# Side-chain replacements in a minibinder against a bacterial NifU-related protein

The binder covered a mostly helical surface of a bacterial NifU-related protein, where a hydrophobic patch of leucine, tyrosine and valine lay beside many acidic side chains.

Target sequence: MSLSDSLYKEVILDHYQNPRFRGKLESADLYEHGINPLCGDELELTINLDGNRITEIRVTGKGCSISQASGSMMAESIYGKTIAEAKDIILRFKNMILEDQDPKFDEGLEDLESMESVKKIPARIKCAVLPWNTLERAFLQLPR

Starting 74-residue minibinder: QERASARDPKYRRWFILLARFLYRVFLRENPGADLADFARRFRANREEYAALFRPEDAPALDELMERVLEILAR

A model of the two together, with the target as the first chain:
């Protein structure tokens, strides 16, 4: 295992063992539910907005360590961002995983690169993208 | 095996990730510690980090290490 792979694994494990923004908002502007039908992973996503800015987010669910770590990373990455900024992060993350592109994440988003290692495990790719697909669907509920 | 370039943006992002992770662990293991405490240990380990990069990139590594401490201070 290369030094890079070891670090990425430890970052993923940290998000799984110490999830950020875990929970469910009692009142939310956006609610969405994600399911991976192949393995039964699920998550719930609740978001509050102020205008176009994400002011609160909570992610809860059950499933494999990859889907839970990815949800934690996603929530941390988009907290405080605008919808447009969050959509750009979704695109870069999915292109990294699905299209093998250098995501060039901004400072503070480096944890997301750890999920690059999931590309080596095709069965886990759907686990990694599940939170991001759920977020994308949540945004489709917004006007325009 | 060829060493990484401390000027390459991908290796620089990897090193920032490493430092963020090390700082996160340091704070968990040392309640009450702060960035100044971590910075002392981080700088003391410079030669360990230098072994990961090309020797001709030593000034770039020094700059990167200080940039990391600026990032962690935010």
């Amino acid at each position: 295992m290369s030094l890079s792979d070891s670090l990425y694994k430890e970052v993923i494990l940290d998000h799984y063992q110490n999830p950020r923004f875990r929970g469910k908002l009692e009142s939310a502007d956006l609610y969405e539910h994600g399911i991976n039908p192949l393995c039964g992973d699920e998550l719930e996503l609740t978001i509050n907005l102020d205008g176009n800015r994400i002011t609160e987010i909570r992610v809860t669910g059950k499933g494999c360590s990859i889907s839970q770590a990815s949800g934690s990373m996603m929530a941390e990455s988009i907290y405080g961002k605008t919808i447009a900024e969050a959509k750009d992060i979704i695109l870069r993350f999915k292109n990294m995983i699905l299209e093998d592109q250098d995501p060039k994440f901004d400072e503070g988003l480096e944890d997301l690169e750890s999920m690059e290692s999931v590309k080596k495990i095709p069965a886990r790719i759907k686990c990694a993208v599940l939170p991001w697909n759920t977020l994308e669907r949540a945004f489709l509920q917004l006007p325009r | 095996q060829e060493r990484a370039s401390a000027r390459d943006p991908k290796y620089r992002r990897w090193f920032i990730l490493l430092a963020r992770f090390l700082y996160r662990v340091f704070l968990r293991e040392n309640p009450g510690a702060d960035l100044a405490d971590f910075a002392r240990r981080f700088r003391a380990n410079r030669e360990e980090y230098a072994a990961l990069f090309r020797p001709e990139d030593a000034p770039a590594l020094d700059e990167l290490m200080e940039r990391v401490l600026e990032i962690l201070a935010r």

Every structure and every effect on binding described here was computed, not measured. Each trial made replacements in the working design, the best binder up to that point.

## Trial 1: R28->E + I71->V

Binder R28, in helix 2, formed a salt bridge with target D14 near target R20, while I71, in helix 5, touched target E107. Predicted binding trailed that of the working design by a wide margin, and no reliable complex emerged. Glutamate may have repelled D14, although neither replacement was tested alone.

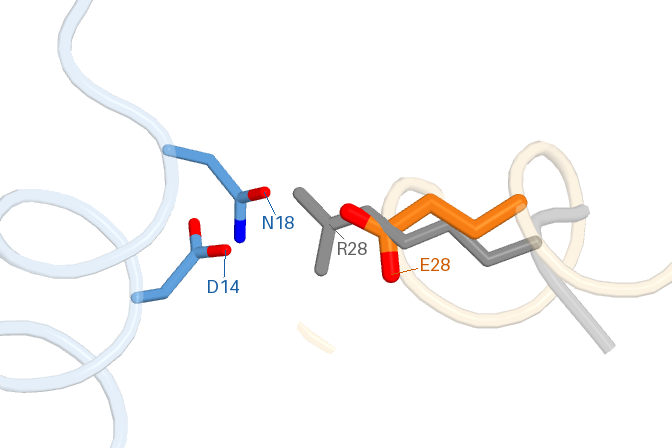
R28->E beside target D14 and N18, with the old side chain gray, the new one orange and target residues blue. Throughout, dashed lines are the polar contacts of just the one model drawn; the description keeps to bonds found in a majority of the models.

## Trial 2: L17->K

Binder L17, midway along helix 2, nestled against target L7, Y8, V11, E110 and D111. Given L17->K, the model expected greatly diminished binding. It could not place the binder with confidence. Despite the nearby acids, burying a charge against the hydrophobic patch was probably costly.

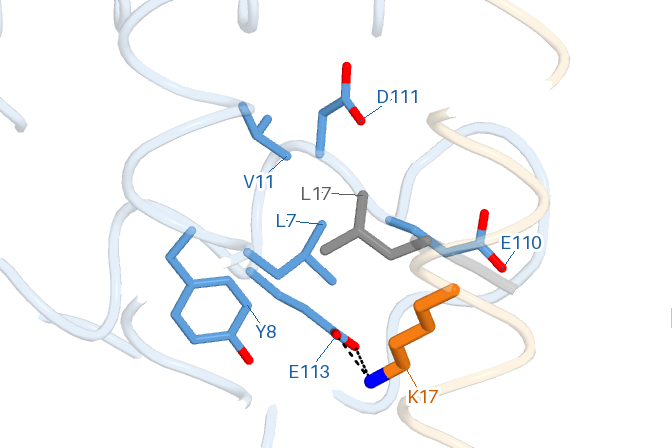
L17->K among target L7, Y8, V11 and E110.

## Trial 3: R13->Y + R67->Q

Binder R13, in helix 2, paired with target D102 and E113, and R67, in helix 5, with target E107. With both replaced, predicted binding weakened sharply. The new contacts were uncertain, but neither neutral side chain could form those salt bridges, a plausible cause.

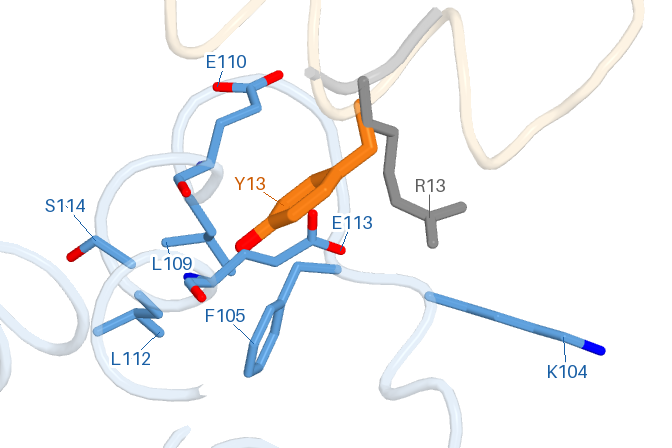
R13->Y laid onto the working design's pose, near target K104, F105 and E113.

## Trial 4: K10->E

Binder K10, early in helix 2, made a salt bridge with target E116. The forecast for this variant was much worse binding. No dependable pose was found. Charge reversal likely turned an attraction into a repulsion.

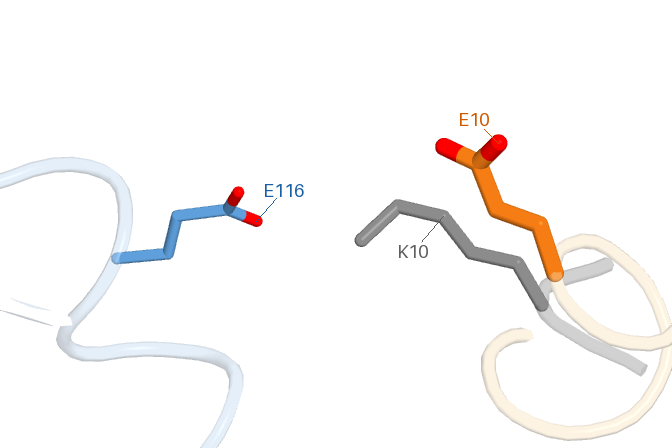
K10->E beside target E116.

## Trial 5: R13->S + I71->L

Binder R13 bridged target D102 and E113, while I71 rested on target E107. The variant's modelled binding fell short of the working design's. Its placement was unresolved. Losing arginine's reach and charge seemed more serious than exchanging similar hydrophobic residues, but the effects were not separated.

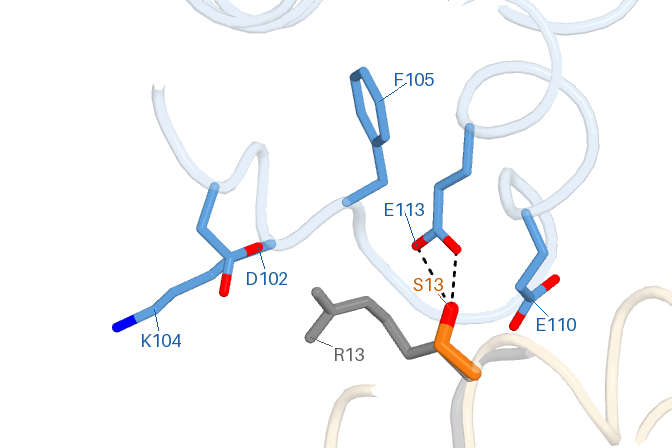
R13->S near target D102, K104 and E113.

## Trial 6: W14->Q + L17->A

Binder W14 covered target L3, S4, L7 and Y8 and hydrogen-bonded to S4. One turn along, L17 shared the contacts with L7 and Y8. Given both replacements, far poorer binding was expected. No convincing complex formed, perhaps because too little nonpolar bulk remained over the patch.

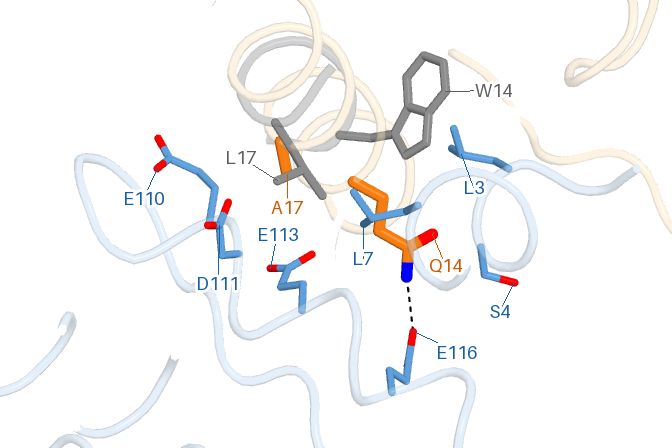
W14->Q + L17->A with target L3, S4, L7 and E110.

## Trial 7: L17->F + F21->H

Binder L17 and F21 both touched target L7 and V11, and F21 also met target E10. With this pair of replacements, computed binding weakened greatly. The geometry was uncertain. A rigid ring may have fitted poorly at 17, or histidine may have been too polar at 21.

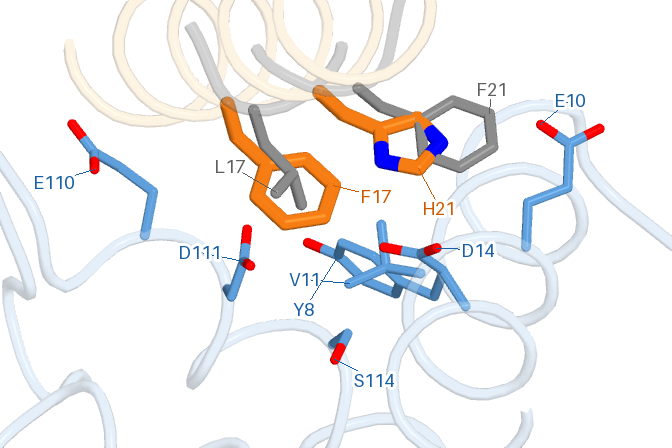
L17->F + F21->H near target Y8, E10, V11 and D14.

## Trial 8: R20->N

The binder's own R20, in helix 2, formed a salt bridge with target E110. Here the prediction was worse binding. Asparagine only grazed E110, presumably too short and lacking the charge to hold it. Binder R13 gained contact with target K104, but binder L52 lost target L3, and binder I71 and R74 lost target E107.

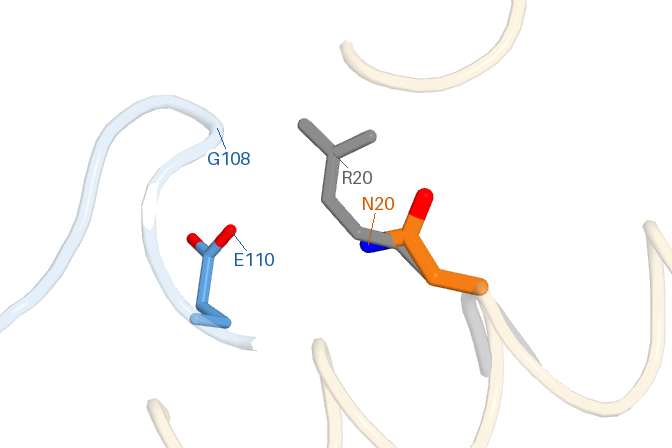
R20->N beside target G108 and E110.

## Trial 9: L17->H + R24->N

Binder L17 sat on the hydrophobic patch, while R24, further along helix 2, paired with target D14 and D111. Predicted binding lagged behind that of the working design. No trustworthy pose was available. Added polarity at 17, lost charge at 24, or both could have been responsible.

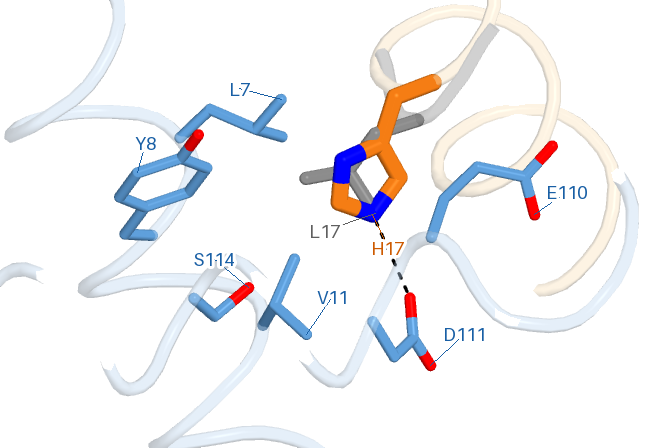
L17->H among target L7, Y8, V11 and D111.

## Trial 10: L17->T + L18->M

Binder L17 reached from the patch to target E110 and D111, while L18 touched only target L7. Given these replacements, the model expected diminished binding.

Both new residues touched L7, and T17 hydrogen-bonded to the E110 backbone but missed target Y8, V11 and D111. Elsewhere, binder R13 and R20 gained target K104 and G108, respectively, and binder I71 lost target E107. The hydrogen bond probably did not repay the lost packing, though M18 may also have contributed.

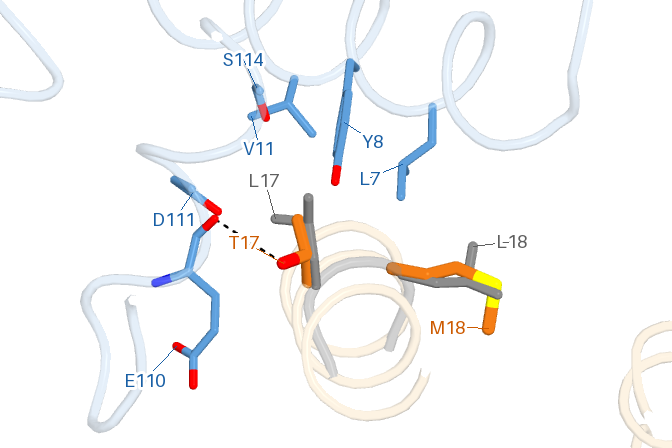
L17->T + L18->M with target L7, Y8, V11 and E110.

## Trial 11: W14->Q

Binder W14, which lay across target L3, S4, L7 and Y8, was now replaced alone. With glutamine there, predicted binding dropped steeply. The binder had no well-defined placement even with L17 intact, suggesting that the broad indole ring was an anchor in itself.

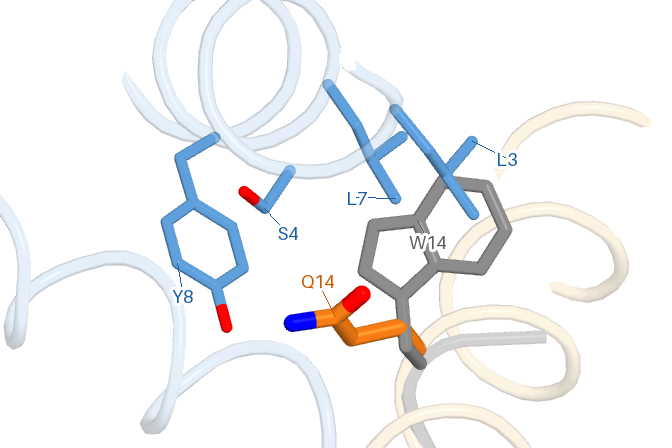
W14->Q beside target L3, S4, L7 and Y8.

## Trial 12: R20->N + R74->H

Binder R20 paired with target E110, and the terminal R74 with target E107. This variant came out with much worse computed binding. Its contacts could not be assigned reliably. The drop exceeded that for R20->N alone, hinting that R74's charge mattered, although its salt bridge was already absent in that single variant.

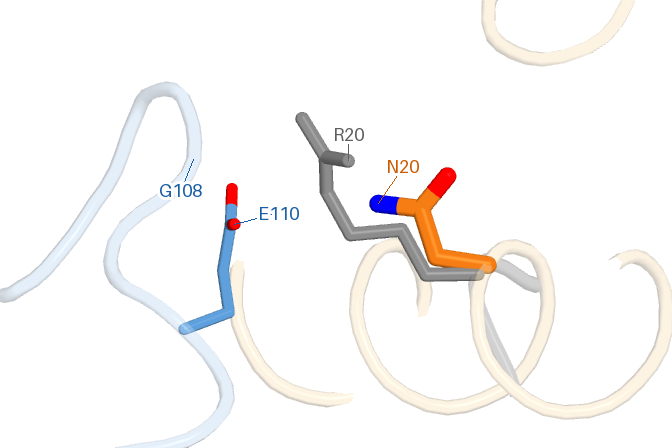
R20->N near target G108 and E110.

## Trial 13: L17->K + R24->P

Binder L17 contacted the hydrophobic patch, and R24 bridged target D14 and D111. Modelled binding fell far behind that of the working design, with no credible pose. L17->K alone had sufficed for a large loss. Proline removed a charge and may also have distorted helix 2.

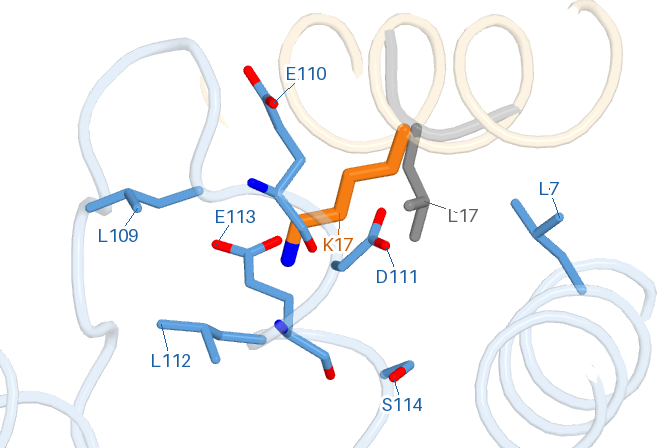
L17->K laid onto the working design's pose, near target L7, E110 and D111.

## Trial 14: L17->M

Binder L17 touched target L7, Y8, V11, E110 and D111. Given L17->M, the model expected greatly improved binding. Methionine kept all those contacts and added target E113 and S114. Its flexible, unbranched chain apparently reached further without introducing a charge or a rigid ring. This variant became the working design.

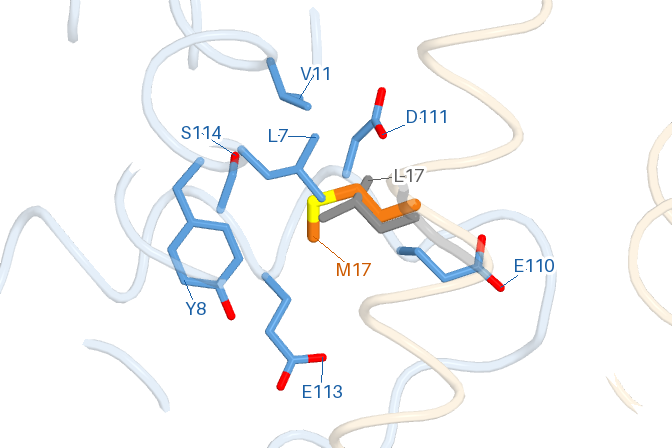
L17->M among target L7, Y8, V11, E113 and S114.

## Trial 15: I16->R + A51->R

Binder I16, in helix 2, leaned on target E110, while A51, in helix 4, had no steady partner. With both arginines, predicted binding improved.

R16 kept the E110 contact and added a salt bridge to it, and R51 paired with target E10. Binder R54 took over from L52 against target L3, and binder R13 gained packing against target K104 and E113. Binder M17 lost target D111, and binder R67 lost target E107. Better charge pairing was the likely benefit, though neither replacement could be credited alone. Both were carried forward.

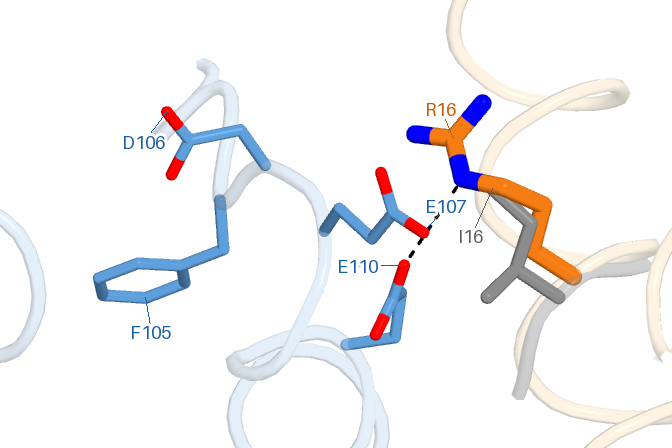
I16->R near target F105, D106, E107 and E110.

## Trial 16: F21->G + R28->H

Binder F21 lay against target L7, E10, V11 and D14, while R28 paired with target D14 and touched target N18. The verdict of the model was far weaker binding. No settled pose emerged. Glycine removed the ring and may have loosened the helix, while histidine probably gave up the salt bridge.

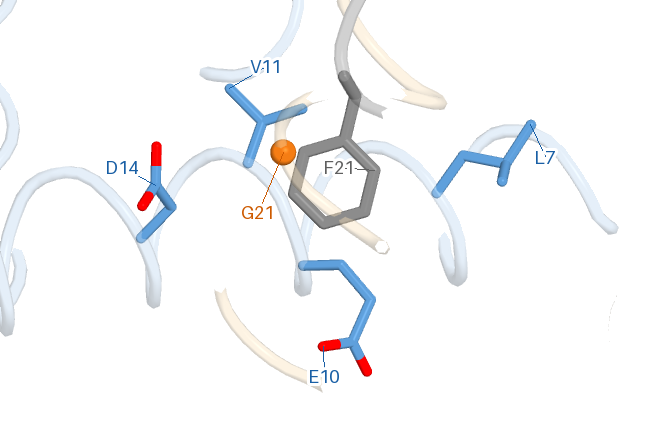
F21->G beside target L7, E10, V11 and D14.

## The resulting design

The best design came from trial 15 and carried I16->R + L17->M + A51->R. Its interface was confidently modelled, and its predicted binding far surpassed that of the starting design.

Final sequence: QERASARDPKYRRWFRMLARFLYRVFLRENPGADLADFARRFRANREEYARLFRPEDAPALDELMERVLEILAR

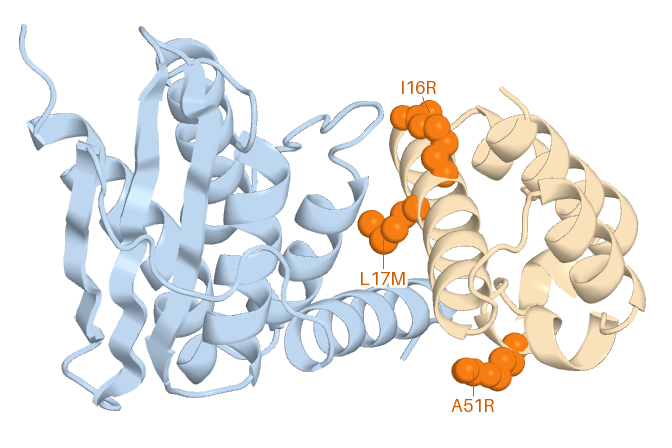
The whole final complex, with the target pale blue, the binder pale orange and side chains that differ from the start as orange spheres.

## What this target wants from a binder

The predictions favored a hydrophobic stripe along binder helix 2, with W14, M17, L18 and F21 gathered around target L7. Position 14 favored tryptophan over glutamine, and position 17 did best with a long, flexible, nonpolar side chain. Support for phenylalanine at 21 came only from paired replacements.

Around the stripe, they favored long, positive side chains facing the target's acids: binder K10 and R13 toward target D102, E113 and E116, binder R16 and R20 toward target E110, and binder R24 and R28 toward target D14. Binder R51 and R74 extended this pattern to target E10 and E107.

The predictions argued against neutralizing or reversing these charges, shrinking the aromatic residues, or placing a charge at position 17, however acidic its surroundings.